# Side-chain substitutions in a minibinder against a thermonuclease family protein

A tyrosine sat between a proline and an isoleucine in one loop of the target, a thermonuclease family protein from Sphingomonadales. The binder was an 83-residue minibinder with two helices. All structures and outcomes described here were computed, and none was measured experimentally.

Target sequence: MFLWDGSPSAATPDDPDAFSCSAPYIHDGDNIRCKEIGRGRLYGIDAPEMPGACRPGRRCTPGDPIASRDHLRSLVASGNVRCRRIETDRYERAILQCWANGIDLACAQVKAGHAVERYGNLRCS

Starting binder: PPPPPLSSEQYERMMRYMEEYMRYKQDQQRELRDLIRQALQQGQYQQGQGQQQAENLLEQIRLMQEIQREGDARFMRRMQQLL

Predicted structure:
């Protein structure tokens, strides 16, 4: 019998596979780094690129990247950040679902207009 | 057929891209200075919470420097591939 597949929209911060994200560092609106995982990317969203990061001629997520970063920083500043690894890329970053005080960070970024949903799998209340 | 050389418009966009990246680097250096100042200030007031906060700030500085190094390498690779 297969258990429920662990879709990010159904997980909670109390998931037994979730871990504390110590000393979180936020560089832009859709990435997070922790002592426990190193390099992480929030599942299911794309934030505006920081100045100089969007290659000329490429279509990048519109919006204010500084405002997006600062909003994510304000969310994690409330403390008690927990994350769950959804995918592990063999050569790239970990894909994470993260919460700060029970607030799903990817959902909060989308609700605030600081990121766009990618792939249509993000279920936010 | 071989790819065409950069047009004047493409060249100007690439120069603006480089200038924006250089300004972003300046902003990163200001942020680093502020984090170091905060960490030193927390370390001066050595009661357990202050020391733990200073250690967390130092880890954030280490992570920030890793991100900066990776971004610089990526920027240089993109510039080399386009030139």
């Amino acid at each position: 019998m297969f258990l429920w597949d662990g879709s990010p929209s159904a997980a909670t911060p109390d998931d037994p596979d979730a871990f504390s994200c110590s000393a979180p560092y936020i560089h832009d609106g859709d990435n997070i780094r922790c002592k426990e995982i190193g390099r992480g990317r929030l599942y299911g969203i794309d934030a505006p690129e920081m100045p100089g990061a969007c290659r000329p001629g490429r279509r990048c997520t519109p919006g204010d990247p500084i405002a997006s970063r600062d909003h994510l920083r304000s969310l994690v500043a409330s403390g008690n950040v927990r994350c769950r690894r959804i995918e592990t890329d063999r050569y790239e970053r970990a894909i994470l679902q993260c919460w700060a005080n029970g607030i799903d960070l990817a959902c909060a970024q989308v609700k605030a207009g600081h990121a766009v949903e990618r792939y249509g799998n993000l279920r936010c209340s | 057929p071989p790819p065409p050389p950069l047009s004047s418009e493409q060249y100007e966009r690439m120069m603006r891209y480089m200038e924006e990246y250089m300004r972003y680097k300046q902003d990163q250096q200001r942020e680093l200075r502020d984090l170091i100042r905060q960490a030193l200030q927390q370390g001066q007031y050595q009661q357990g919470q202050g020391q733990q906060q200073a250690e967390n700030l130092l880890e954030q500085i280490r992570l920030m420097q890793e991100i900066q190094r990776e971004g610089d390498a990526r920027f240089m690779r993109r510039m080399q591939q386009l030139l």

Each design introduced substitutions into the template, meaning the best binder so far, and was compared with it. The starting binder could not be placed on the target with confidence.

## 1. Positions 20 and 70

Benchmarked against the template, the design combining glutamate 20 to glutamine and glutamate 70 to tryptophan ranked lower for predicted binding. Each substitution removed a negative charge, one from each helix. Neither binder had a reliable pose, and the two effects could not be separated.

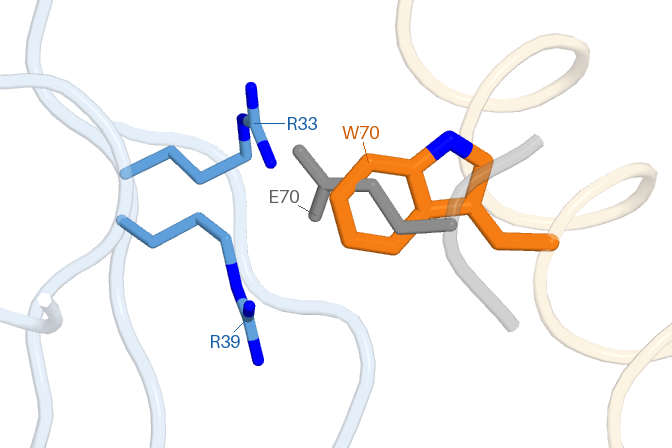
Glutamate 70 to tryptophan with target Arg33 and Arg39, showing the old side chain in gray, the new one in orange and target residues in blue. Here and below, any dashes link polar atoms that lie close in one sampled model; a bond that most other predictions lack is treated as absent in the text.

## 2. Position 68

Glutamine 68 to asparagine, in the second helix, was predicted to disfavor binding. Asparagine keeps the amide but is shorter and generally suits helices less well. With the pose still uncertain, no contact could explain the result.

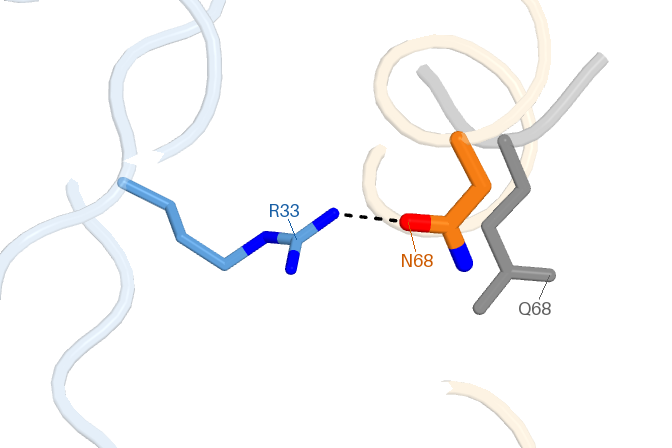
Glutamine 68 to asparagine with target Arg33, the old binder superimposed on the new pose.

## 3. Position 24

The tyrosine 24 to valine design was expected to bind the target less well. A large aromatic side chain in the first helix gave way to a small branched one, but no trustworthy pose showed what was lost.

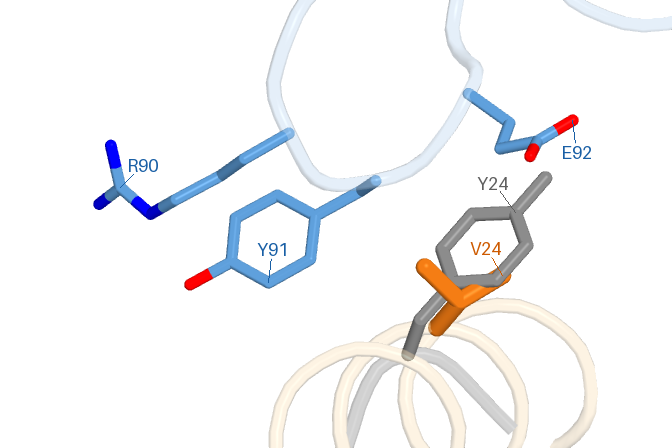
Tyrosine 24 to valine with target Arg90, Tyr91 and Glu92, the old binder superimposed on the new pose.

## 4. Position 64

For methionine 64 to alanine, the predicted result was weaker binding. Most of a flexible, nonpolar side chain disappeared from the second helix. Placement remained uncertain, and the starting binder remained the template.

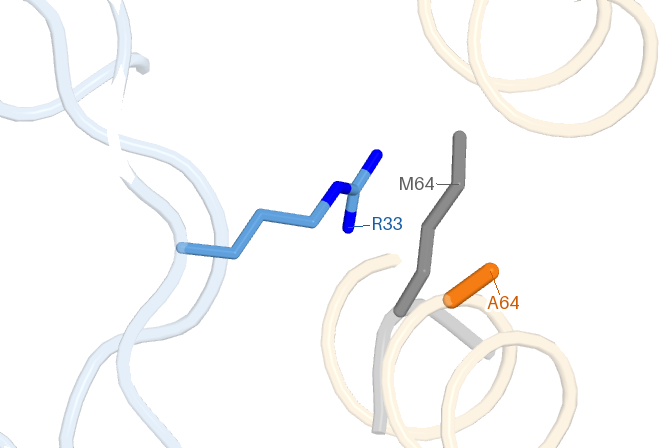
Methionine 64 to alanine with target Arg33, the old binder superimposed on the new pose.

## 5. Position 63

Leucine 63 to tyrosine gave a better predicted binder, which became the template. A credible pose now emerged, with the new ring on the second helix resting against target Tyr25 and Arg33. A flat aromatic face can lie against both another ring and an arginine, which may have settled the binder in place.

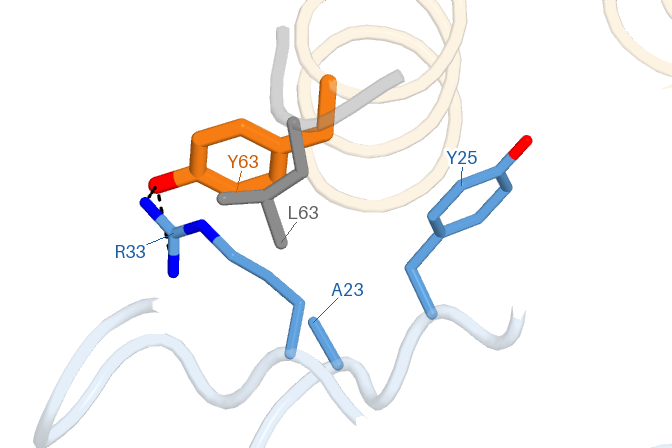
Leucine 63 to tyrosine with target Ala23, Tyr25 and Arg33.

## 6. Position 64

The methionine 64 to leucine design underperformed the template in predicted binding. Met64 had lain against target Tyr25, and with leucine the pose became unreliable. Since alanine had also fared worse, methionine's reach and flexibility seemed to matter more than nonpolar character alone.

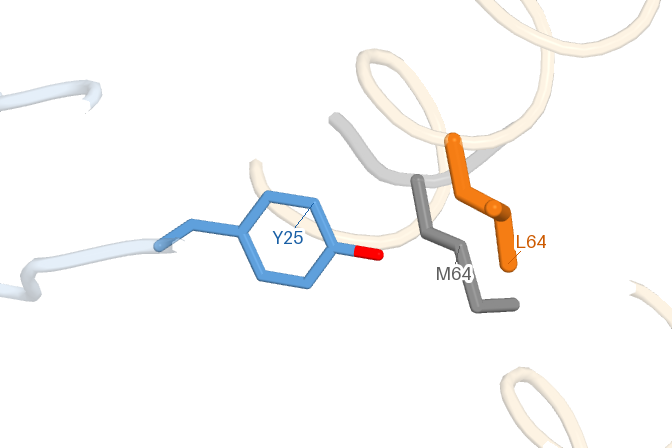
Methionine 64 to leucine with target Tyr25.

## 7. Position 60

Compared with the template, glutamine 60 to isoleucine ranked far lower for predicted binding. Gln60, in the second helix, had hydrogen-bonded to the backbone of target Pro24 while touching Tyr25. Isoleucine's side chain cannot form that bond, which plausibly explained why the binder no longer had a dependable pose.

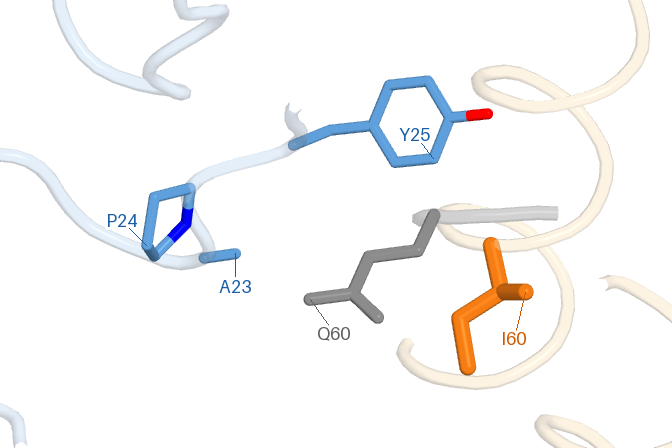
Glutamine 60 to isoleucine with target Ala23, Pro24 and Tyr25, the variant superimposed on the earlier pose.

## 8. Positions 63 and 82

Together, tyrosine 63 to tryptophan and leucine 82 to methionine were predicted to favor binding, and both were carried forward. The larger ring kept its contacts with target Tyr25 and Arg33 and also reached Ala23, Cys34 and Lys35. Binder Gln60 gained a hydrogen bond to the backbone of target Ala23. Near the binder's end, Met82 only grazed target Pro56, against which leucine had rested. The contacts pointed toward tryptophan, but neither substitution was tested alone.

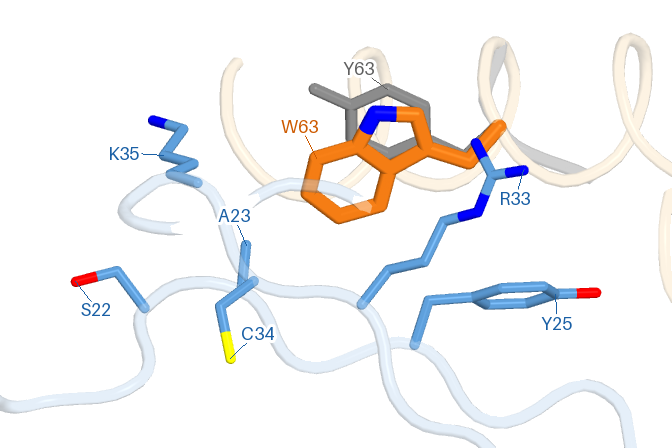
Tyrosine 63 to tryptophan with target Ala23, Tyr25, Arg33, Cys34 and Lys35.

## 9. Position 59

The glutamate 59 to isoleucine design was predicted to bind better, and it became the template. Both side chains lay against target Lys35 from the second helix. Glutamate had formed no salt bridge there, so a nonpolar neighbor may have suited the lysine's hydrocarbon stem better. The gain came although binder Glu66 lost its salt bridge to target Arg39.

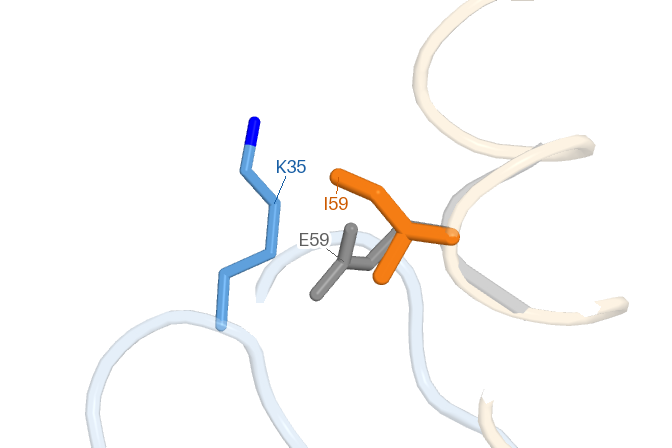
Glutamate 59 to isoleucine with target Lys35.

## 10. Position 59

For isoleucine 59 to phenylalanine, weaker binding was predicted. The ring touched target Cys34 as well as Lys35, and binder Arg13, Tyr17 and Met82 gained contact with target Pro56. However, Gln60 lost its bond to target Ala23, while binder Glu20 and Tyr24 left target Pro51 and Ile66, respectively. The extra bulk may have shifted the whole binder, and isoleucine was retained.

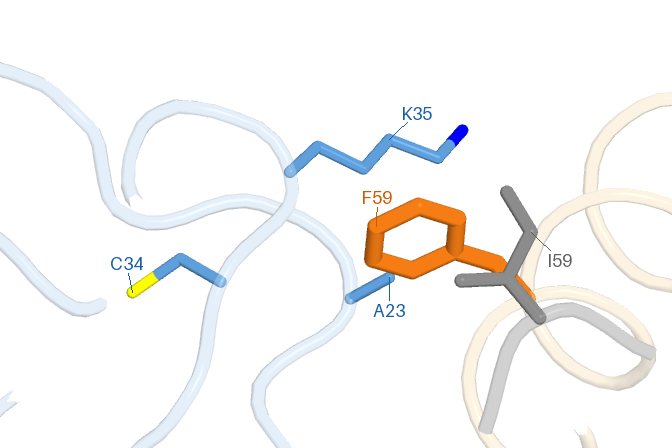
Isoleucine 59 to phenylalanine with target Ala23, Cys34 and Lys35.

## 11. Position 78

Arginine 78 to asparagine produced a better predicted binder and a new template. Late in the second helix, arginine had leaned on target Pro56, whereas asparagine hydrogen-bonded to the backbone of Gly52 and touched Arg55. Binder Tyr17 gained contact with target Pro56, and Met82 with both Arg55 and Pro56. The short, neutral amide probably let this loop approach more closely while removing a like charge near Arg55.

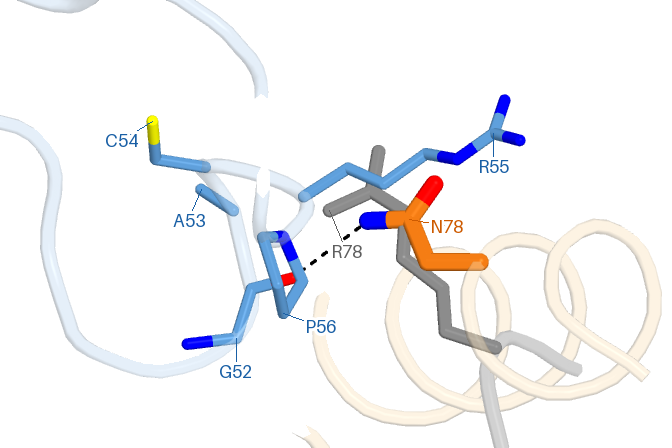
Arginine 78 to asparagine with the target loop from Gly52 to Pro56.

## 12. Position 71

The glycine 71 to aspartate design roughly matched the template in predicted binding and was not kept. Neither residue made persistent contact with the target from this second-helix position, so the added charge apparently found no partner.

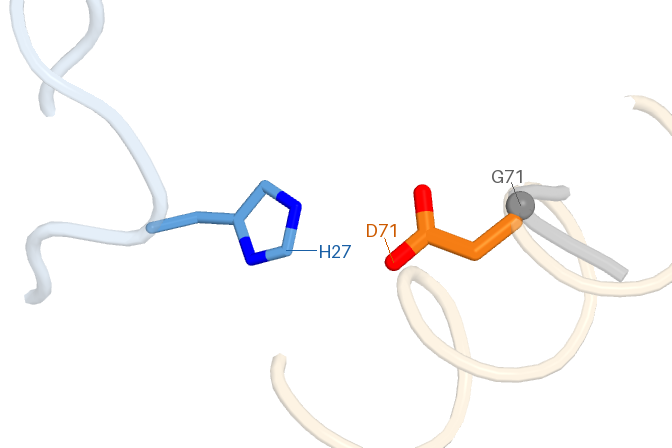
Glycine 71 to aspartate with target His27.

## 13. Position 74

Set against the template, arginine 74 to glutamine ranked about equally for predicted binding, so arginine stayed. It had rested on target Ala53, whereas glutamine only brushed Gly52 and Ala53. Neighboring binder Phe75 gained contact with target Gly52, perhaps compensating.

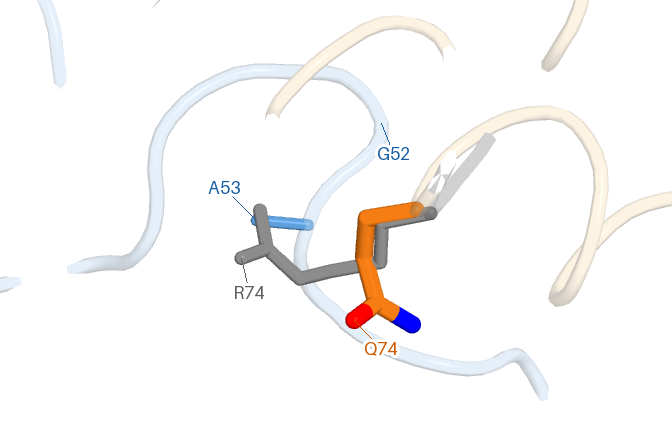
Arginine 74 to glutamine with target Gly52 and Ala53.

## 14. Position 67

Isoleucine 67 to leucine had an essentially neutral predicted influence on binding and was not adopted. Both isomers nestled against target Tyr25, His27 and Arg33, suggesting that this patch accepted nonpolar bulk with either branching pattern.

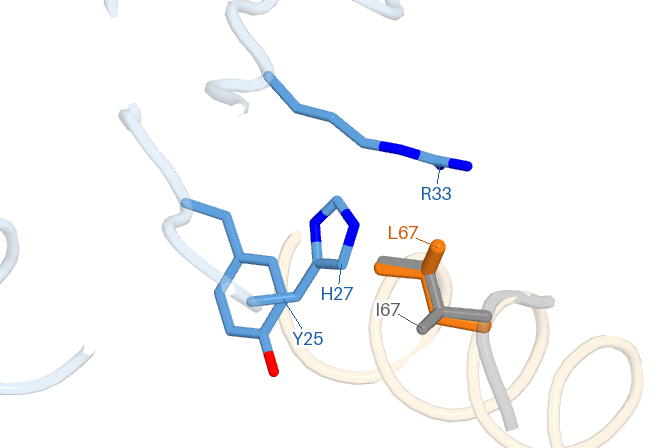
Isoleucine 67 to leucine with target Tyr25, His27 and Arg33.

## 15. Position 20

The glutamate 20 to arginine design was expected to bind about as well as the template, which stood. Glutamate had lain against target Pro51, while arginine skimmed Pro51 and Pro65. Neither formed a salt bridge, which may explain why reversing the charge mattered little.

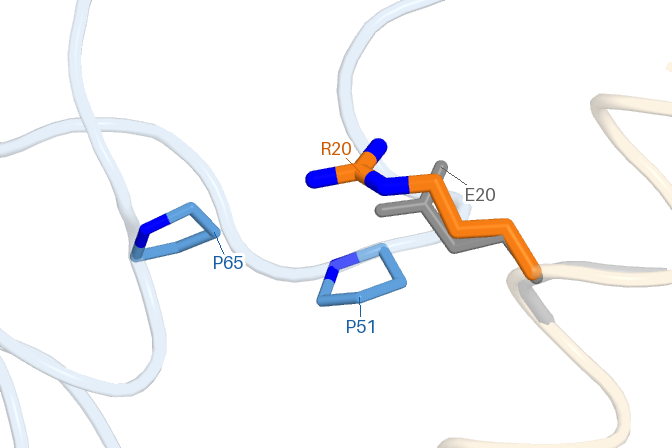
Glutamate 20 to arginine with target Pro51 and Pro65.

## 16. Positions 18 and 69

For methionine 18 to isoleucine combined with arginine 69 to alanine, little change in binding was predicted. Consistent with this, neither position, one in each helix, held any lasting target contact before or after. The pair was not carried forward.

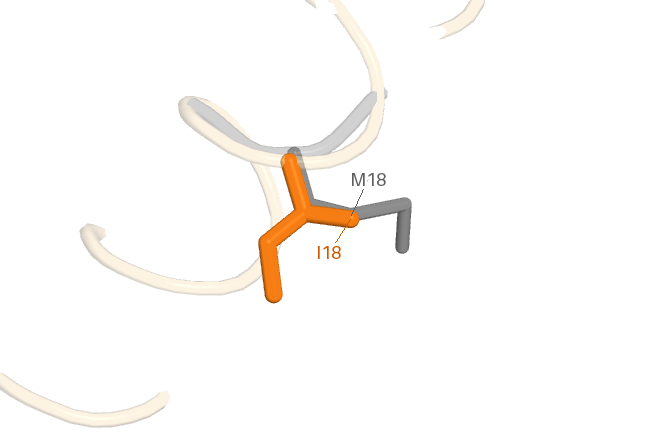
Methionine 18 to isoleucine, with no target residue close enough to be drawn.

## 17. Position 66

Glutamate 66 to alanine left predicted binding about the same, and the template was unchanged. Glu66 had formed a salt bridge with target Arg33, while alanine made no stable contact. The bridge seemed dispensable, as ion pairs exposed to water often are.

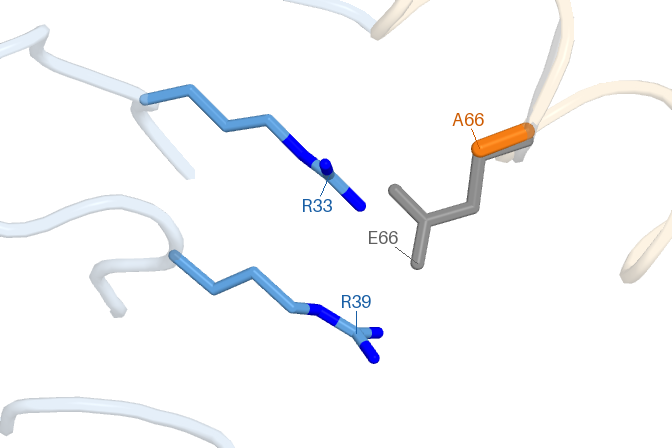
Glutamate 66 to alanine with target Arg33 and Arg39.

## 18. Position 70

The glutamate 70 to proline design fell short of the template in predicted binding. The salt bridge to target Arg39 vanished and proline made no replacement contact, although binder Trp63 gained contact with target Ala23. Proline also disrupts helices, so the lost bridge could not be blamed with certainty.

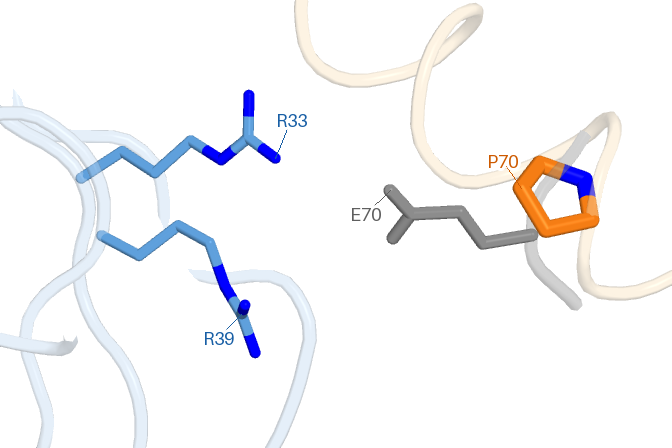
Glutamate 70 to proline with target Arg33 and Arg39.

## What the predictions favored

Design 11 was the best overall, with a confidently modelled interface and far better predicted binding than the start. It carried Ile59, Trp63, Asn78 and Met82.

Final binder: PPPPPLSSEQYERMMRYMEEYMRYKQDQQRELRDLIRQALQQGQYQQGQGQQQAENLLIQIRWMQEIQREGDARFMRNMQQML

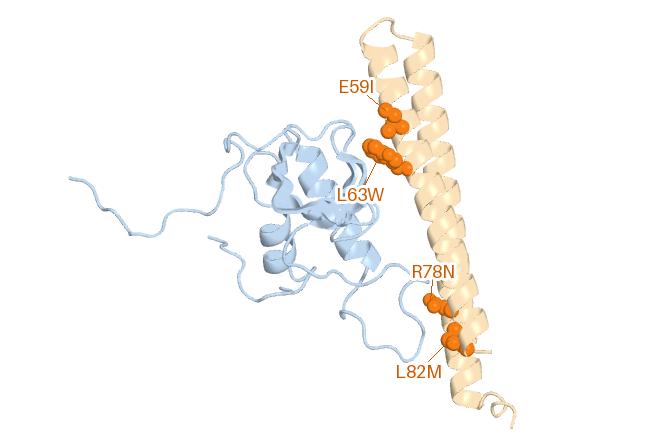
The final complex, with the target in pale blue, the binder in pale orange and side chains differing from the start as orange spheres.

Around target Tyr25, Arg33 and Lys35, the predictions favored a large aromatic at binder position 63, a glutamine at 60 to bond with the backbone of target Ala23 and Pro24, and methionine at 64. Position 59 suited a medium-sized nonpolar side chain, and 67 accepted isoleucine or leucine.

At the target loop from Met50 to Pro56, they favored a short, neutral amide at binder position 78. Binder Tyr17, Tyr21, Tyr24 and Met82 also covered this loop, though their individual contributions there were not established. Charge mattered little at positions 20, 66 and 74, while the value of the bridge from Glu70 to target Arg39 remained unresolved.

The predictions argued most strongly against replacing Gln60 with a nonpolar residue such as isoleucine. They also disfavored phenylalanine at 59, alanine or leucine at 64, and proline at 70 within the second helix.